User: How can a helical binder grip a surface where charged side chains surround a few nonpolar ones? The target is bacterial 8-oxo-dGTP diphosphatase.

Target sequence: MKSIEVVAAVIRLGEKYLCVQRRQTKFSYTSFRYEFPGGKVEEGESLQEALQREIMEEMDYAIEVGEKLLTVHHTYPDFEITMHAFLCHPVGQRYVLKEHIAAQWLSTREMAILDWAEADKPIIRKISEQ

Starting binder: QERARLLRKLRRNQKSLRRALRYFAESKAELAAVLADGSSTPAEIAEAKRNVRVTRNIVKYFARVVRETRARLAQ

Backbone model:
């Protein structure tokens, strides 16, 4: 079973969070699903550094990485994921979608209607408890 | 293989460094504008200062990665 370690940015502005939609992937359970933006941790990076790098690369977006919210362990049919989610705050006003096909600023109640990747659902539950 | 991997890492991080430098320059310009505007609140000034600090730190990170990767390629 392939195992990957990733970071996710829970970017908050006011009472809303940035939710992004993946493009087509080779797996049905991740294709077109909504997620919190992020990516794989590379050798020699701290988790916060990996997150800063991924958001800059994917979205040309400057953020302040804040507290860790939780770590999610999830097993998909073809791989396992360990995902570290951090609360983040925008520094820049604009982002660019380079890898994702859509983005929305949504409250926790509004998030419920989107088709989320399974691994990201515990993050939604965590921030909804606030 | 190692050299090709390092070259890809270098190119990727040079792009990010350029973006970070642009954000840093923009945040400094915004701070200057906020300080010059007589109607700016202390909260607006504090936020502009925080943005300069954060973007500076992002630049420092990518500059370090670029520098380290270049050093490895020169071996």
């Amino acid at each position: 079973m392939k195992s990957i370690e990733v970071v996710a940015a829970v970017i908050r502005l006011g009472e809303k969070y940035l939710c992004v939609q993946r493009r087509q992937t080779k797996f049905s359970y991740t294709s077109f699903r909504y997620e919190f933006p992020g990516g794989k941790v590379e050798e020699g990076e701290s988790l916060q550094e990996a997150l800063q790098r991924e958001i800059m690369e994917e979205m040309d977006y400057a953020i302040e990485v804040g507290e860790k919210l939780l770590t999610v362990h999830h097993t998909y049919p073809d791989f396992e994921i360990t995902m570290h989610a951090f609360l983040c705050h925008p520094v820049g006003q604009r982002y660019v979608l380079k890898e994702h096909i859509a983005a929305q600023w949504l409250s926790t109640r509004e998030m419920a209607i989107l088709d989320w990747a399974e691994a990201d659902k515990p993050i939604i539950r965590k921030i909804s408890e606030q | 293989q190692e050299r090709a991997r390092l070259l890809r890492k270098l190119r990727r991080n040079q792009k990010s460094l350029r973006r970070a430098l642009r954000y840093f320059a923009e945040s400094k310009a915004e701070l200057a504008a906020v300080l010059a505007d007589g109607s700016s609140t202390p909260a607006e000034i504090a936020e502009a200062k925080r943005n300069v600090r954060v973007t500076r730190n992002i630049v420092k990170y990518f500059a370090r990665v670029v520098r380290e990767t270049r050093a490895r390629l020169a071996q």

Reply: It has to cover nonpolar atoms while leaving charges paired or in water. All structures and outcomes here are computed, not measured. Each trial is compared with the template, the best design so far.

User: Binder Arg19, in the first helix, touches target Met56 and pairs with Asp60. Would Arg19Lys make the complex more or less stable?

Reply: About equally stable, by prediction, so the template stays. Lysine keeps both contacts, probably because it is also long and positive.

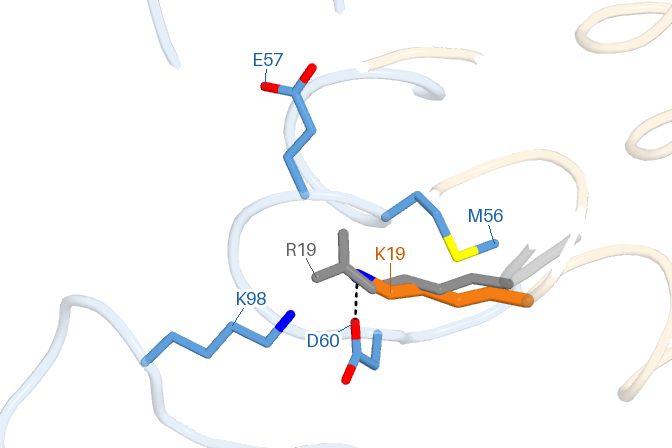
Arg19Lys (old side chain gray, new orange) with target Met56, Glu57, Asp60 and Lys98 (blue). Each close-up shows one of several predicted models, with close polar atoms joined by dashes; a bond that most other predictions lack is treated as absent in the text.

User: Binder Ile58, in the second helix, rests against target Gln52 and Ala62. How would you categorise Ile58Tyr?

Reply: Strongly affinity-enhancing in the prediction, and it enters the template. Tyrosine keeps those contacts, reaches target Met56 and hydrogen-bonds to the Ile63 backbone. The larger ring plausibly covers this patch better.

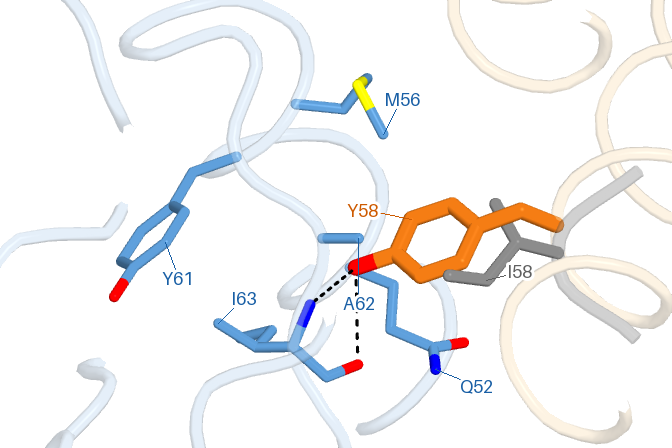
Ile58Tyr with target Gln52, Met56, Ala62 and Ile63.

User: Binder Phe62 lies against target Arg53 and Met56. True or false: Phe62Gln strengthens predicted binding.

Reply: False; modelled binding gets much weaker. No reliable placement emerges. Polar glutamine is presumably a poor substitute for a ring covering methionine and the arginine stem.

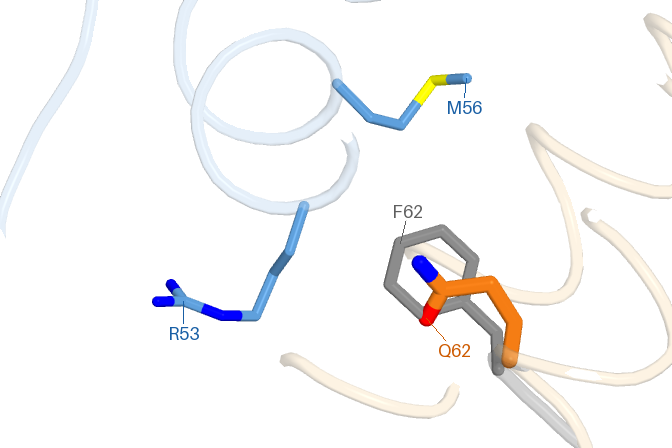
Phe62Gln, overlaid on the template's pose, with target Arg53 and Met56.

User: Binder Tyr58 hydrogen-bonds to the target's Ile63 backbone. Your call on Tyr58Phe: keep, cut or indifferent?

Reply: Cut; predicted binding worsens sharply, and the binder's position becomes uncertain. This template may depend on the hydroxyl, which phenylalanine lacks.

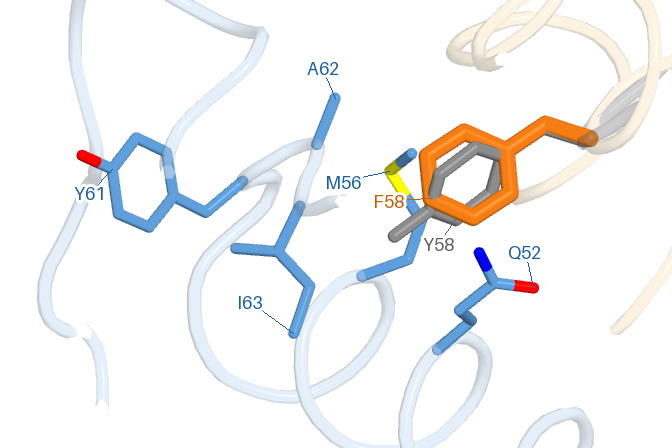
Tyr58Phe with target Gln52, Met56, Ala62 and Ile63.

User: Binder Thr55 only grazes target Val91. With Thr55Ser, is the complex more or less stable?

Reply: Much less stable, as modelled. Serine lacks a methyl group but still grazes that valine, so the contacts don't explain the drop.

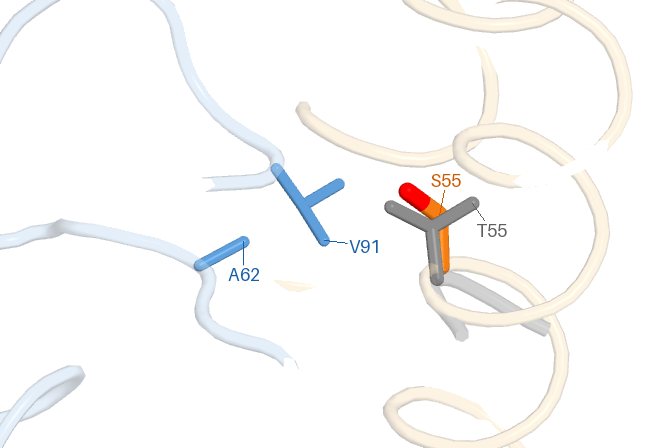
Thr55Ser with target Ala62 and Val91.

User: Binder Asn51 sits against target Val91. Does Asn51Leu enhance predicted affinity, reduce it or neither?

Reply: It greatly reduces predicted affinity. Leucine touches the same valine, and the contacts offer no reason for the loss.

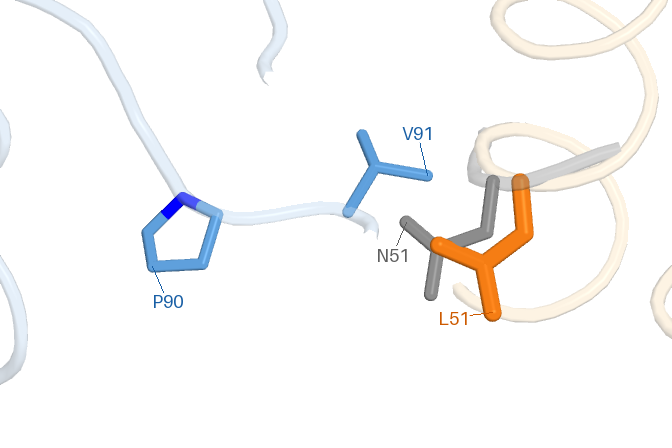
Asn51Leu with target Pro90 and Val91.

User: Binder Arg50 forms a salt bridge with target Glu64. True or false: Arg50Glu tightens the modelled complex.

Reply: False; computed binding is far weaker. Glutamate still lies against target Glu64, so repulsion probably replaces attraction.

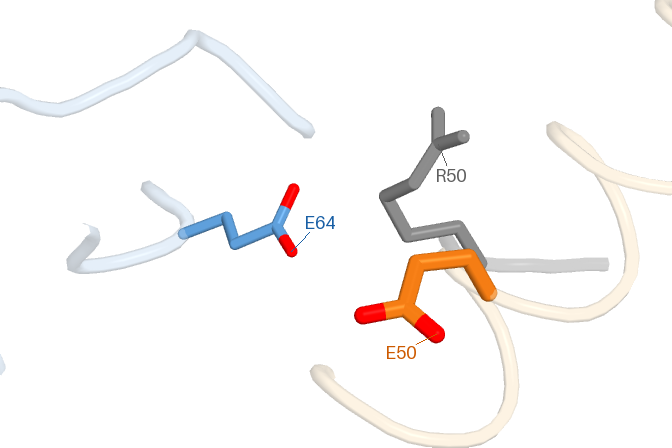
Arg50Glu with target Glu64.

User: Binder Arg19 still touches target Met56 and pairs with Asp60. Keep or cut Arg19Tyr, or is it indifferent?

Reply: Cut; expected binding worsens. Tyrosine hydrogen-bonds to target Asp60 but gives up the salt bridge and the Met56 contact. Lysine preserves both, suggesting that they matter in this setting.

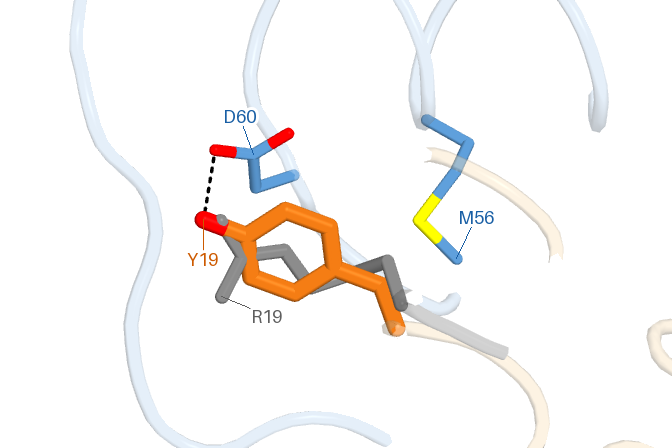
Arg19Tyr with target Met56 and Asp60.

User: Binder Ser16 hardly reaches target Met56 and Glu57. Would Ser16Leu raise or lower the complex's stability?

Reply: It raises predicted stability and joins the template. Leucine settles against target Arg53, Met56 and Glu57, likely helped by the carbon stems of the charged residues. Nearby, binder Arg19 trades its salt bridge for hydrogen bonds to the backbone of target Met56 and Glu57.

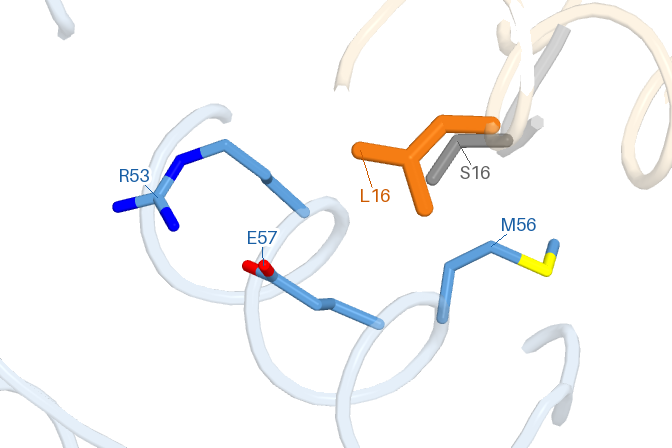
Ser16Leu with target Arg53, Met56 and Glu57.

User: Back to binder Asn51, against target Val91. Which category fits Asn51Asp?

Reply: Affinity-reducing, by prediction. The valine contact remains, leaving the cause unclear, though added negative charge may suit this acidic site poorly.

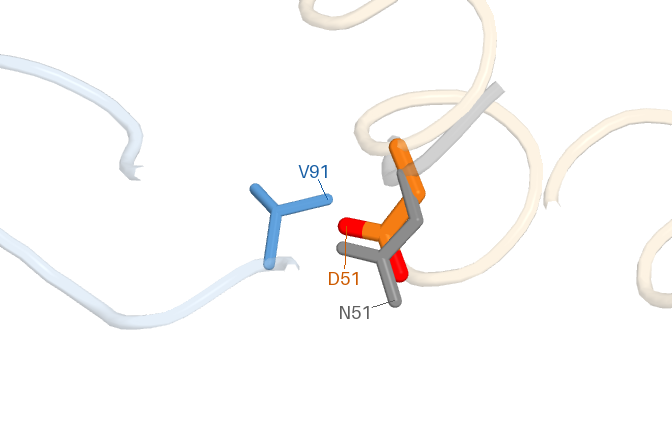
Asn51Asp with target Val91.

User: Binder Tyr23 touches target Met56, Asp60, Tyr61, Ala62 and Gly92, and bonds to the backbone of Asp60 and Arg94. The binder's own Tyr61 touches target Glu49. True or false: Tyr23His/Tyr61Leu strengthens predicted binding.

Reply: True, predicted binding improves, and both replacements carry forward. His23 touches fewer residues but stays on target Met56 and hydrogen-bonds to both backbone and side chain of Asp60. Leu61 meets target Glu49 and Gln52. Either could be responsible, since neither is tried alone.

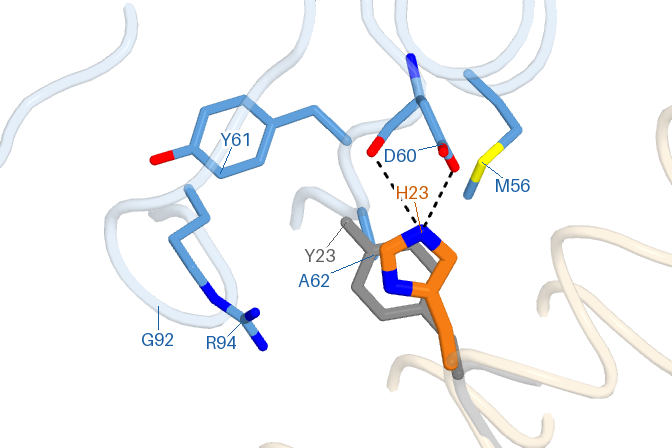
Tyr23His with target Met56, Asp60, Tyr61, Ala62, Gly92 and Arg94.

User: Binder Arg12 pairs with target Glu42 and touches Glu57. Binder Arg19 bonds to the target backbone and touches Met56, Asp60 and Lys98. What is your call on Arg12Lys/Arg19Tyr?

Reply: Indifferent; modelled binding is flat and the template stays. Lys12 pairs with both glutamates, while Tyr19 keeps the packing and hydrogen-bonds to target Lys98. Tyrosine may cost less now that position 19 has no salt bridge to lose, or the lysine may compensate.

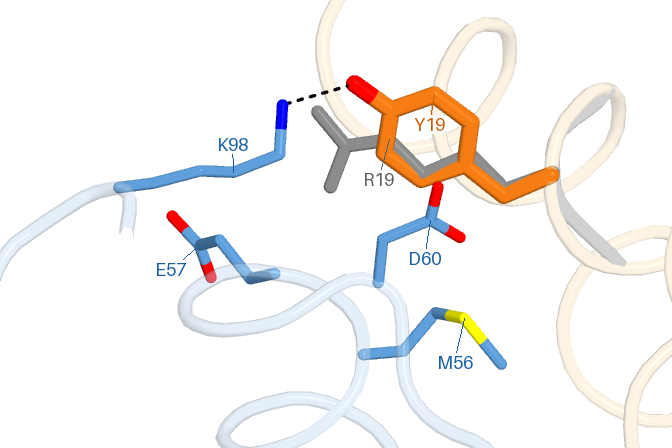
Arg19Tyr with target Met56, Glu57, Asp60 and Lys98.

User: Binder His23 touches target Met56 and bonds to Asp60. Is the complex more or less stable with His23Gln?

Reply: About equally stable in the prediction, so histidine stays. Glutamine keeps those contacts and adds a hydrogen bond to the target's Ala62 backbone. Either polar side chain seems to serve.

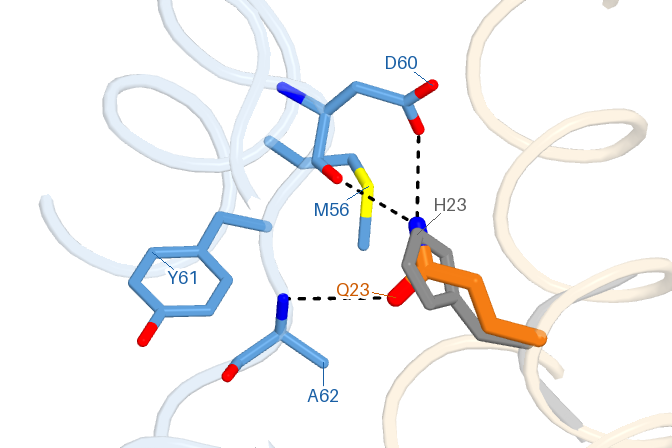
His23Gln with target Met56, Asp60, Tyr61 and Ala62.

User: Binder Arg19 bonds to the backbone of target Met56 and Glu57. How would you classify Arg19His?

Reply: Affinity-neutral, as computed, so arginine stays. Histidine instead touches and hydrogen-bonds to target Asp60, suggesting that those backbone bonds are replaceable.

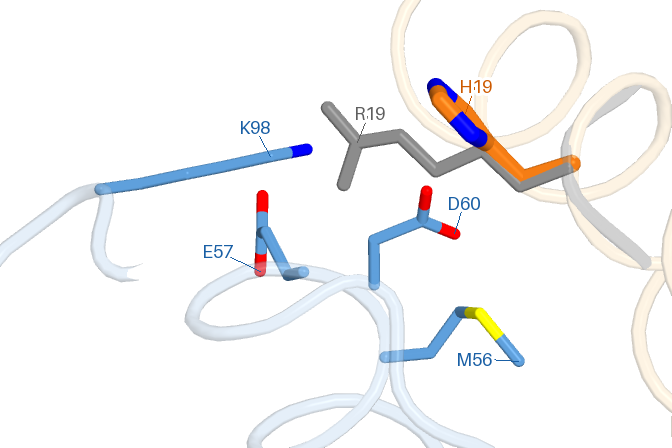
Arg19His with target Met56, Glu57, Asp60 and Lys98.

User: Binder Arg12 pairs with target Glu42, and binder Leu16 covers target Arg53, Met56 and Glu57. True or false: Arg12Val/Leu16Lys improves expected binding.

Reply: False; predicted binding is much weaker, with no trustworthy arrangement of the two chains. Putting a positive charge against target Met56 and Arg53 is a plausible cause, but valine's share can't be separated.

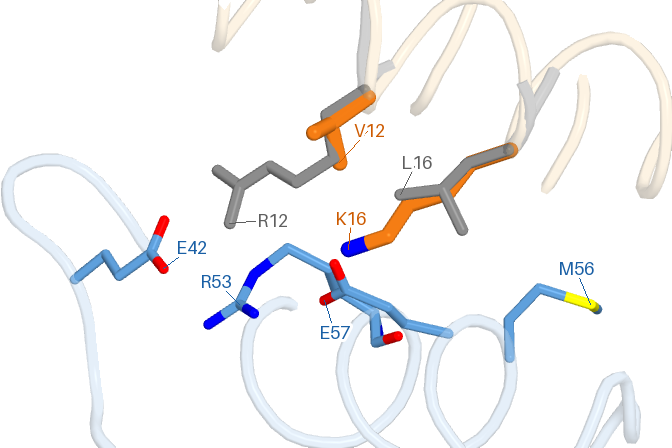
Arg12Val/Leu16Lys, overlaid on the template's pose, with target Glu42, Arg53, Met56 and Glu57.

User: Binder Ala43 makes no lasting target contact. Keep, cut or indifferent on Ala43Glu?

Reply: Indifferent; computed binding is level, and alanine stays. Glutamate makes no consistent contact either, probably lying too far away to matter.

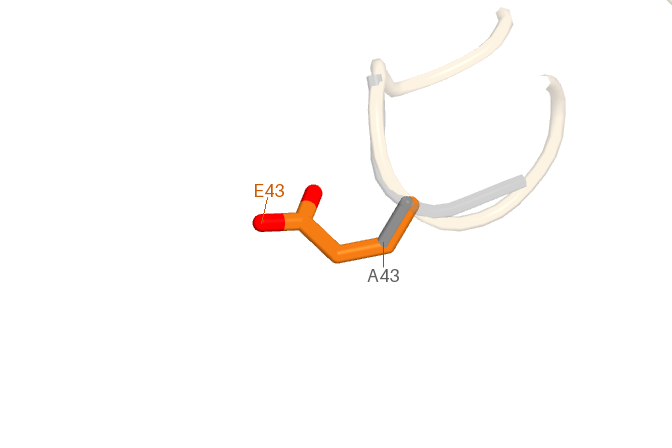
Ala43Glu, with no target residue close enough to draw.

User: Binder Arg12 pairs with target Glu42, and binder Tyr58 bonds to the target's Ile63 backbone. Would Arg12Leu/Tyr58Phe leave the complex more or less stable?

Reply: About equally stable, as predicted, so the template stands. Both polar links go, but Leu12 touches target Glu57, and Phe58 covers target Gln52, Met56, Ala62 and Ile63. Despite the earlier large loss with Tyr58Phe, the hydroxyl isn't always needed. The replacements adopted since, or Leu12, may compensate.

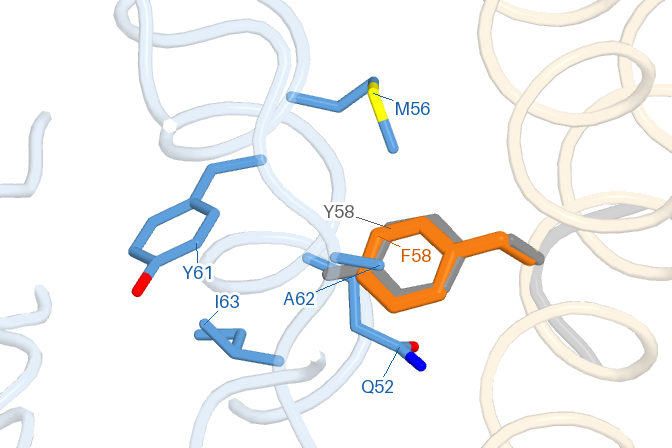
Tyr58Phe with target Gln52, Met56, Ala62 and Ile63.

User: Which design is best overall?

Reply: The one carrying Ser16Leu/Tyr23His/Ile58Tyr/Tyr61Leu. Its interface is confidently modelled, and it is predicted to bind far better than the start.

Its sequence: QERARLLRKLRRNQKLLRRALRHFAESKAELAAVLADGSSTPAEIAEAKRNVRVTRNYVKLFARVVRETRARLAQ

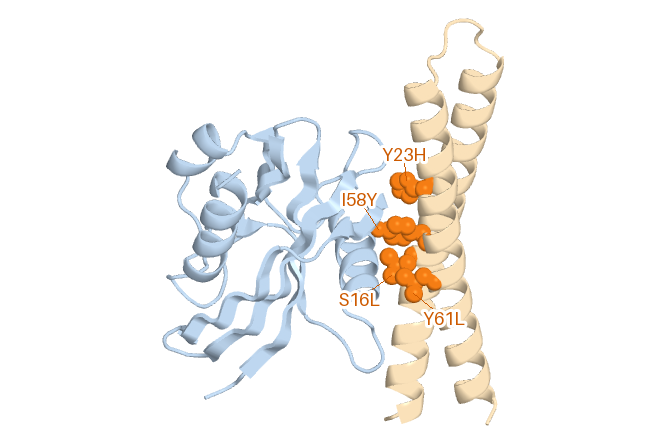
The final complex, with the target pale blue, the binder pale orange and side chains differing from the start as orange spheres.

User: What does this target want from a binder?

Reply: The predictions favor nonpolar cover around target Met56, from binder Leu16 and aromatic rings at 58 and 62. Tyrosine is the safer choice at 58, where it also reaches the target backbone. They favor histidine or glutamine at binder position 23, facing target Asp60, in combination with binder Leu61. Near target Glu64 and Val91, they favor keeping the binder's positive Arg50, along with Asn51 and Thr55, though the last two preferences are unexplained.

Binder positions 12 and 19 accept several side chains, depending on the rest of the design. The predictions argue against glutamate at 50, leucine or aspartate at 51, serine at 55, glutamine at 62, and lysine at 16 together with valine at 12.